The target was a DUF1428 domain-containing protein from Palleronia, or possibly a single domain of it, and the binder was a minibinder of 63 residues.

Target sequence: MPHIWTYLAAVPRSRRSGFAEAAKEAARQFYDAGALTVHDAWELDEPSGGLTSFPTAVHKAEDEGVVFGYVIWPDAETAEACMASMGNDPKWACIPFLENDGRKLLWGRFEPLA

Starting binder sequence: ETALEKFMKNILEYVKELKEEGDIEEAKAKERILEYFVKGMSKGKLTPSQKKLVEEIYSVIRQ

The two are predicted to dock like this:
């Protein structure tokens, strides 16, 4: 059963380029670890307000943008092996959202519906 | 200190703030993230600093 890791984060616009470079390197590392698909994306729209919105969910400030990303793993075992290596292997420091404030980040796991 | 340890500490500090403010449901949501990462990191051999972090996380979650 494929597993999907996903995150939503608020990231300062001044750090967009550095975040993108780090995400490209992290994607290479995820693919080397057996990931099927990796994407990171910056929001196209900047909706404001509301109780239920991407900006609200990550406590976005005006000088930030919302980033969405995911990793698709072939199975739980492959995903768990990657997670275990993150405790030991310094190469995973390239994952850019790991430095996010906990209030500026959502993270979760999903199984595919389709 | 690894990037994963820094990440877990960042989330843990937010959990502590949420509990102090009485935001228990938001704290539980963040605690679920912490528990997953603790489980994953613990599949490897833990360093002394990682053992201390894991102990602190469980202490906070069980409050």
């Amino acid at each position: 059963m494929p597993h999907i890791w996903t995150y939503l984060a608020a990231v300062p616009r001044s750090r967009r380029s550095g975040f993108a470079e780090a995400a490209k390197e992290a994607a290479r590392q995820f693919y080397d670890a057996g990931a099927l698909t990796v994407h990171d994306a910056w929001e196209l729209d900047e909706p404001s307000g509301g109780l239920t919105s991407f900006p609200t969910a990550v406590h976005k400030a005006e000088d930030e943008g919302v980033v969405f990303g995911y990793v698709i793993w072939p199975d739980a075992e492959t995903a768990e092996a990657c997670m275990a290596s993150m405790g030991n292997d310094p190469k995973w420091a390239c994952i850019p959202f790991l430095e996010n404030d906990g209030r500026k980040l959502l993270w979760g796991r999903f199984e595919p519906l389709a | 200190e690894t990037a994963l340890e820094k990440f877990m500490k960042n989330i843990l500090e937010y959990v502590k703030e949420l509990k102090e403010e009485g935001d228990i449901e938001e704290a539980k949501a963040k605690e679920r993230i912490l528990e997953y990462f603790v489980k994953g990191m613990s599949k490897g051999k833990l360093t002394p600093s990682q053992k201390k972090l894991v102990e602190e996380i469980y202490s906070v979650i069980r409050q």

The site on the target ran from a helical stretch that included E80, M83, M86, G87 and A93, through a loop spanning N100 to R103, to a strand bearing L105, W107 and R109. Its side chains offered a mix of greasy surface and charge. The binder met it mainly with its first two helices. Nothing was measured in a lab: every structure and every outcome here was computed.

The first mutant, Y14K/K43R, was predicted to bind more weakly than the starting design. The binder's Y14, in helix 1, had rested against the target's G102 and R103, while its K43, in helix 2, had formed a salt bridge with the target's E80. The mutant could not be placed reliably on the target. Lysine beside the positive R103 might have been unwelcome, but either substitution could have been responsible.

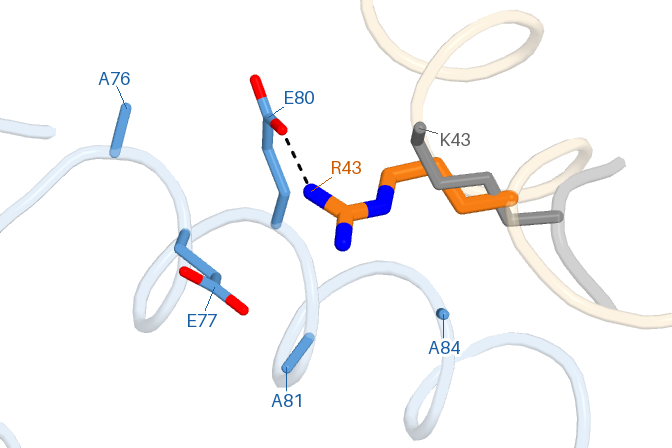
K43R near the target's E77, E80 and A84, with the old side chain in gray, the new one in orange and target residues in blue. In every panel, a dashed line is a polar contact in that particular model; the description keeps to bonds found in a majority of the models.

For E25V, the prediction was binding much like that of the starting design. Neither glutamate nor valine at this helix 2 position made lasting contact with the target. The binder's L4 picked up a contact with the target's M83, to no evident benefit, and the substitution was dropped.

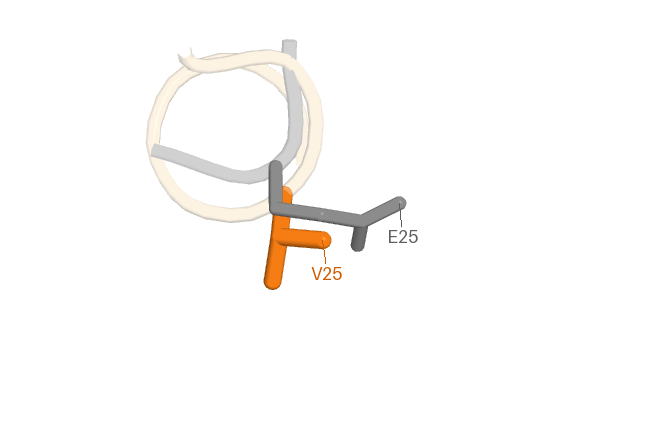
E25V, with no target residue close enough to be drawn.

With Y14M, the binder was expected to hold the target less tightly. Methionine touched the same target residues as tyrosine, G102 and R103, but the binder's K30 lost its hydrogen bond to the backbone of the target's L105. A broad, rigid ring may have supported this part of the interface better than a flexible chain could.

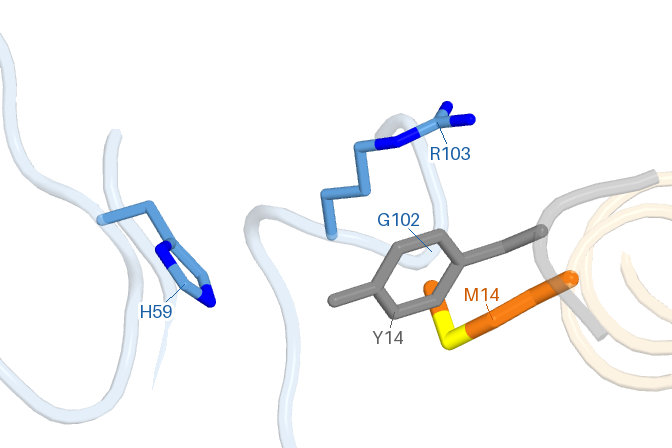
Y14M beside the target's H59, G102 and R103.

T2S left predicted binding about where it had been. Threonine, in the loop at the binder's N-terminus, had only grazed the target's M86 and G87, whereas serine formed a hydrogen bond to the G87 backbone. Such a bond may gain little when water can supply an equally good partner. The starting design remained the best so far.

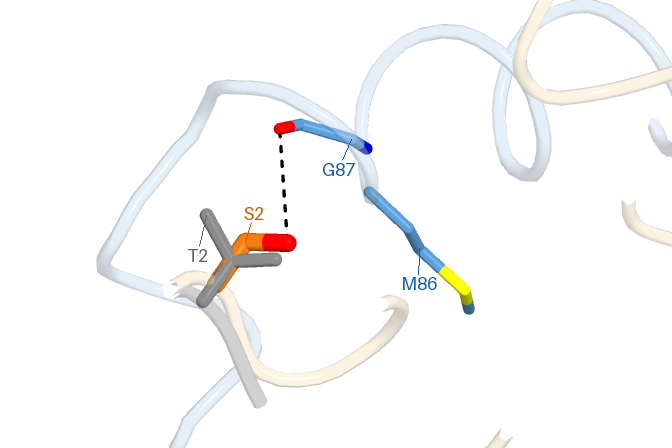
T2S next to the target's M86 and G87.

Computed binding went down with K6F. The binder's K6, in helix 1, had no stable contact with the target, and the phenylalanine mutant yielded no trustworthy model of the complex. The contacts therefore did not explain the loss.

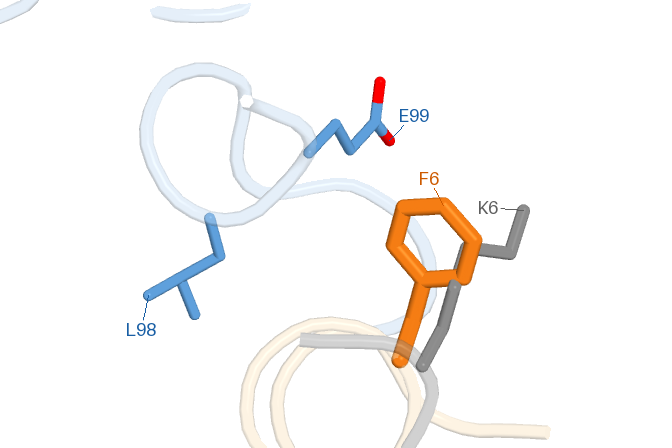
K6F near the target's L98 and E99.

Next came F7Y/Y14H, which was modelled as a looser binder than the starting design. The binder's F7, in helix 1, had nestled against the target's F97, L98 and L105. Tyrosine kept the leucines but traded F97 for G102, while histidine at position 14 lay against the target's R103 and hydrogen-bonded to it.

Elsewhere, the binder's A3 shifted from the target's A93 to W92 and I95, and its Y36 gained a hydrogen bond to the target's R109. The binder's K30 again lost its bond to the target's L105. The new polar contacts brought no net gain, though the blame could not be divided between the substitutions.

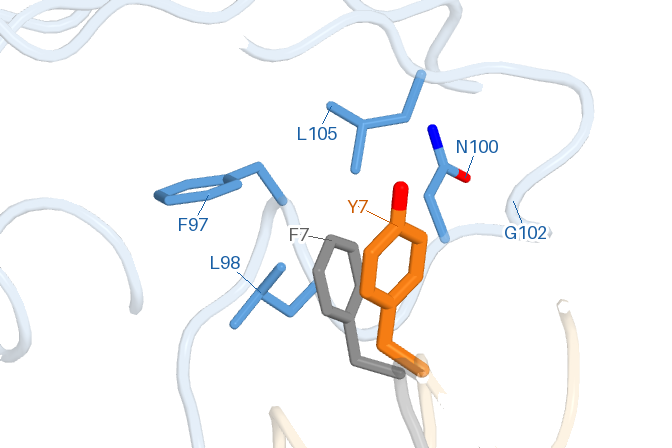
F7Y among the target's F97, L98, G102 and L105.

Carrying Y36E, the binder formed a stronger predicted interaction than the starting design. Tyrosine, in helix 2, had lain across the target's M83, W107 and R109. Glutamate gave up M83, stayed against W107 and made a salt bridge with R109. Pairing that arginine with an opposite charge apparently outweighed both the lost packing and the loss of the salt bridge from the binder's K43 to the target's E80. This became the best design so far, and later mutants all carried E36.

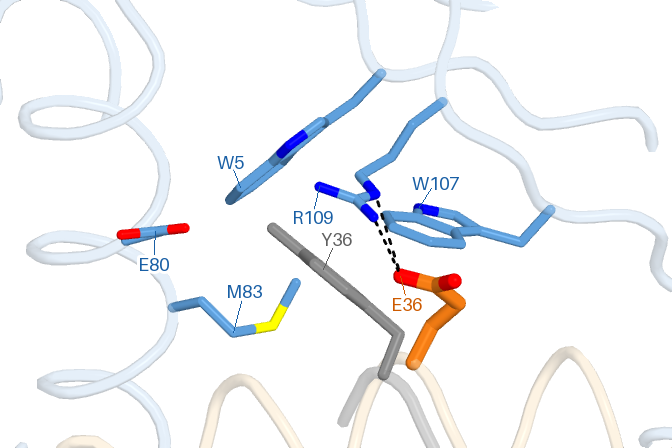
Y36E beside the target's M83, W107 and R109.

As for F7M, predicted binding was far weaker than that of the Y36E design. Methionine still touched the target's L98 and L105 but no longer reached F97, and the binder's A3 gained a contact with L98. The contacts changed modestly for so large a drop. Perhaps a slender, flexible side chain was a poor fit for this hydrophobic patch.

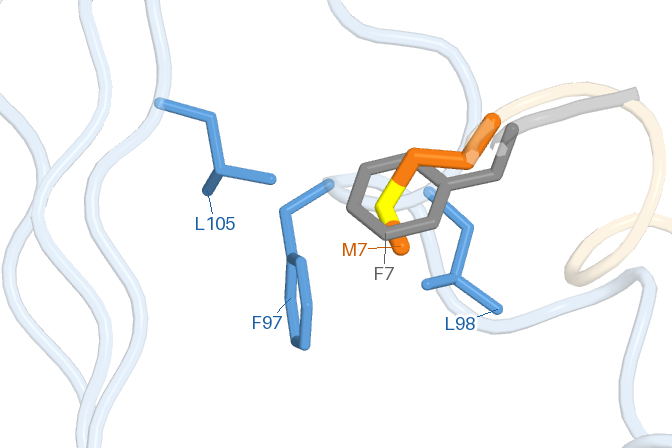
F7M facing the target's F97, L98 and L105.

With F7I/Q50M, the binder was expected to bind about as well as the best design so far. Isoleucine retained only the target's F97. In helix 3, methionine lay against the target's G87, where glutamine had hydrogen-bonded to the backbone.

The binder's A3 moved from the target's A93 to I95, and its K6 and M41 found the target's F97 and M83, respectively. These gains may have offset the losses, or one substitution may have masked the other. Neither was kept.

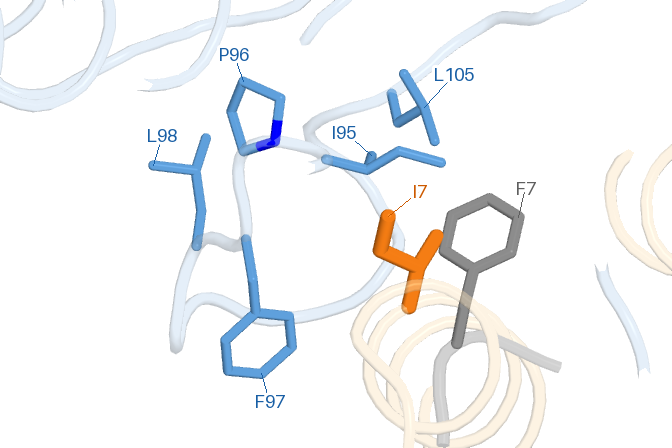
F7I near the target's I95, F97, L98 and L105.

F37S left the binder with much lower predicted affinity. Phenylalanine, in helix 2, had pressed against the target's M83 and W107, and with serine there was no dependable docked structure. A small polar group could hardly cover a methionine and a tryptophan, which suggested that the ring had been a hydrophobic anchor.

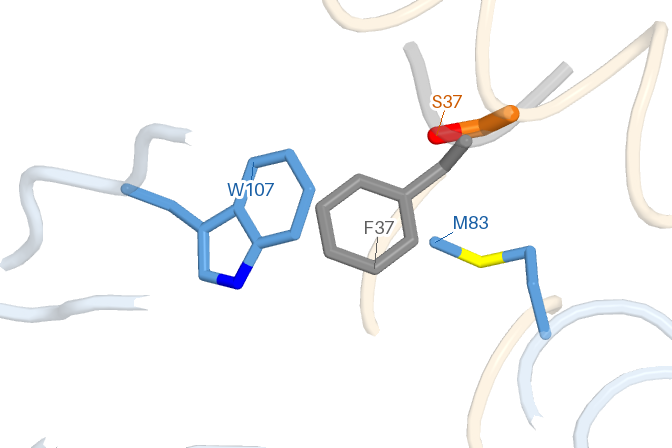
F37S opposite the target's M83 and W107.

Modelled binding fell with Y14S/M41Y. Serine at position 14 hydrogen-bonded to the target's D101 and the backbone of G102, and still touched G102, but lost R103. Tyrosine at position 41, in helix 2, sat against the target's G87 just as methionine had.

The binder's L18 and E21 took up contact with the target's R103, the latter through a salt bridge, and its K43 paired with the target's E80 again. The decline fitted a preference for tyrosine at position 14, although M41Y could also have contributed.

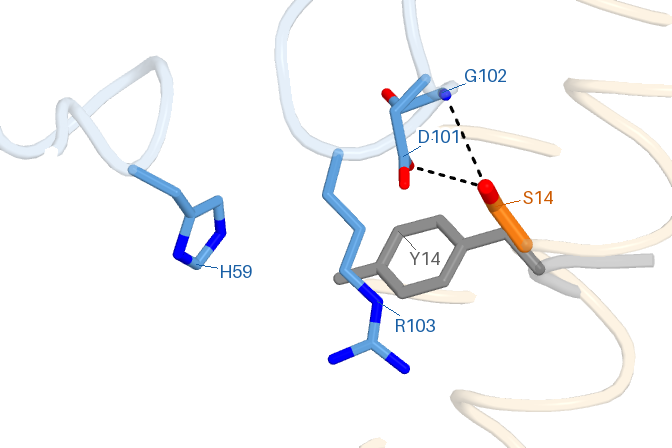
Y14S beside the target's D101, G102 and R103.

The F7L mutant was a tighter predicted binder than the Y36E design. Leucine let go of the target's F97, kept L98 and L105, and reached N100. Along helix 1, the binder's A3 gained the target's L98, its N10 hydrogen-bonded to the target's N100 backbone, and its I11 met the target's G102. The binder's K30 lost its bond to the G102 backbone.

Methionine had also lost F97, with the opposite outcome, so that contact alone could not account for either result. Leucine's compact, branched shape may have let the helix settle against the target's loop. F7L joined Y36E in the best design so far.

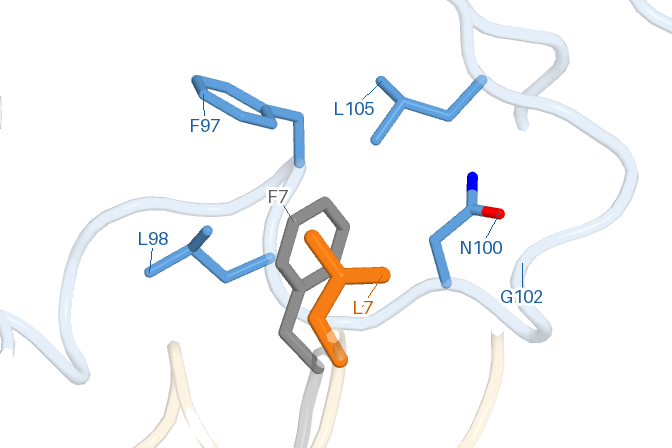
F7L among the target's F97, L98, N100 and L105.

Carrying K30L, the binder had a far weaker predicted interaction than that design. The lysine, in helix 2, had been hydrogen-bonding to the backbone of the target's R103 and L105. Leucine's side chain cannot donate hydrogen bonds, a likely reason for the drop, though this mutant could not be positioned with confidence.

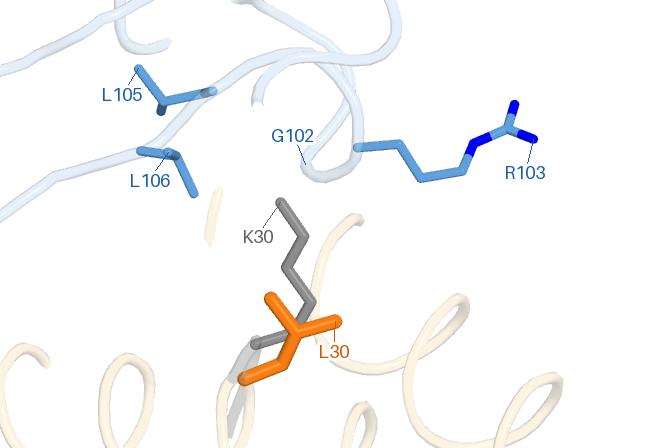
K30L near the target's G102, R103, L105 and L106.

For K30F, the prediction was also much looser binding. Phenylalanine lay against the target's R103 but made none of lysine's backbone bonds. The binder's L7 lost the target's N100, and its N10 left the target's N100 and D101 to bond with the G102 backbone. Together, the mutants at position 30 suggested that hydrophobic bulk could not replace an amine reaching backbone oxygens.

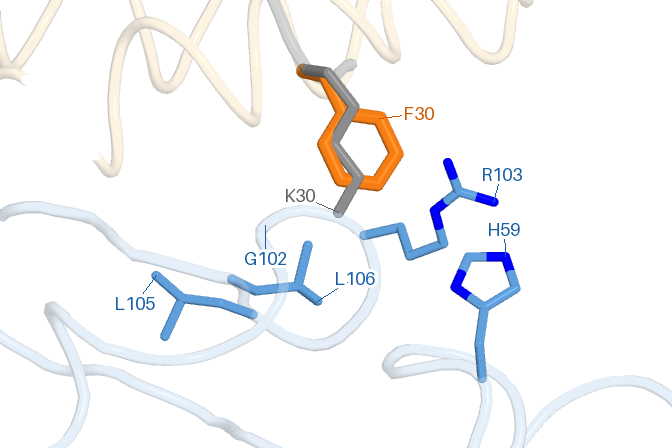
K30F beside the target's H59, R103, L105 and L106.

With N10A/E17W, both in helix 1, the binder was expected to grip less tightly than the best design so far. Alanine still touched the target's D101 but lacked asparagine's hydrogen bond to the N100 backbone. Tryptophan found no steady partner where glutamate had formed a salt bridge with the target's R103. The binder's K30 regained its bond to the target's G102, but either polar loss might have outweighed that.

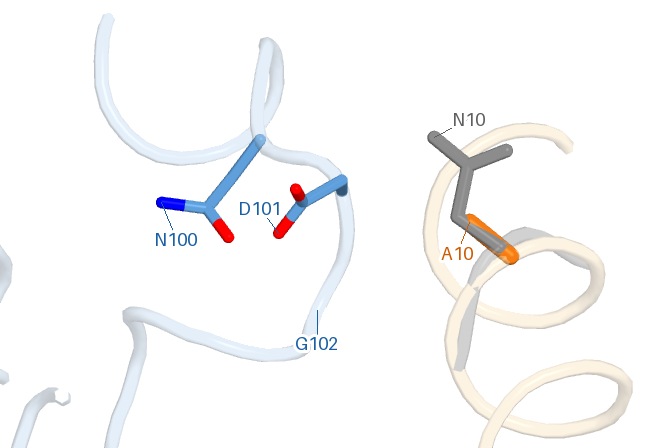
N10A next to the target's N100, D101 and G102.

A3H left predicted binding far weaker. Alanine, early in helix 1, had tucked against the target's A93 and L98. Histidine kept those, added E99 and hydrogen-bonded to the A93 backbone, while the binder's K30 recovered its bond to the target's G102. These added contacts did not explain the fall. Possibly a bulky, polar ring was costly in a spot suited to a methyl group.

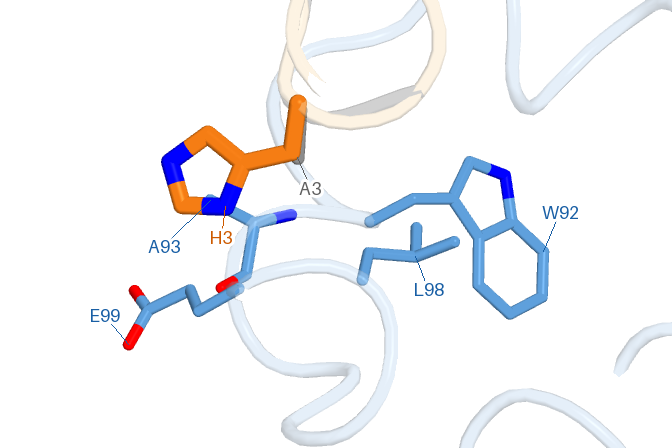
A3H among the target's W92, A93, L98 and E99.

Computed binding rose with T2I/V38A. In the best design so far, the binder's T2 had touched the target's N88, and isoleucine extended that contact to G87. Position 38, in helix 2, made no consistent contact as either valine or alanine. Extra nonpolar packing at the N-terminus was a plausible cause, but an indirect effect of V38A could not be excluded. Both were carried forward.

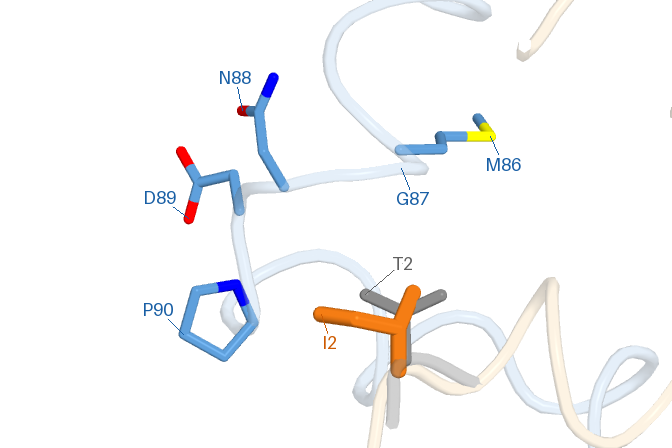
T2I beside the target's G87, N88 and P90.

S49D gave a binder whose predicted affinity roughly matched that of the design it was made from. Neither serine nor aspartate at this helix 3 position engaged the target steadily, so the new charge apparently had nothing to act on. It was not kept.

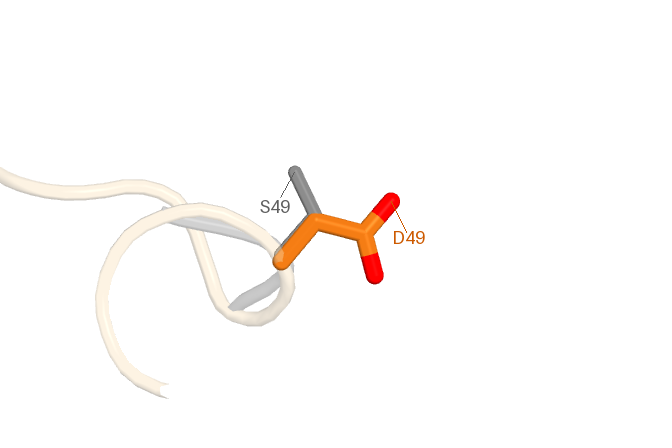
S49D, with no target residue near enough to be shown.

The best design overall carried T2I/F7L/Y36E/V38A. It had a confidently modelled interface and was predicted to bind far better than the starting design.

Final binder sequence: EIALEKLMKNILEYVKELKEEGDIEEAKAKERILEEFAKGMSKGKLTPSQKKLVEEIYSVIRQ

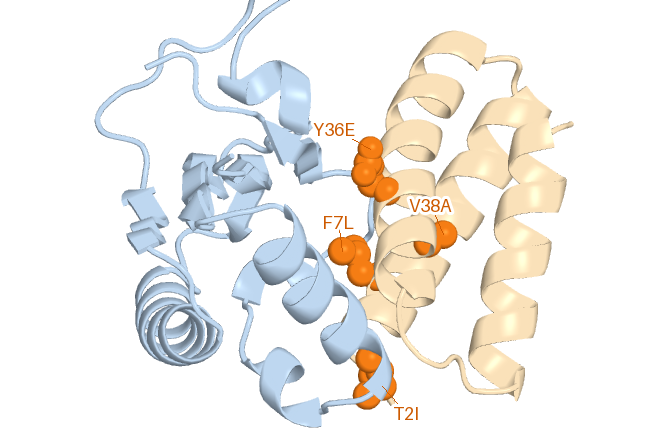
The final complex, with the target in pale blue, the binder in pale orange and side chains that differ from the start as orange spheres.

On helix 2 of the binder, the predictions favored a large hydrophobic ring at position 37 against the target's M83 and W107, glutamate at 36 opposite its R109, and lysine at 30 to reach the backbone around its L105. On helix 1, they favored a small alanine at 3, leucine at 7 against the target's L98 and L105, and tyrosine at 14 against its R103. Evidence from paired substitutions more tentatively supported asparagine at 10, glutamate at 17, and isoleucine at 2 together with alanine at 38.

The predictions argued against hydrophobic replacements for the binder's K30, serine at 37, histidine at 3, phenylalanine at 6 and methionine at 7 or 14. Substitutions at 25 and 49, away from the target, made little difference. Extra contacts were no guarantee of better predicted binding: this target seemed to favor side chains shaped to its hydrophobic patches, with polar groups placed to meet its arginines and exposed backbone.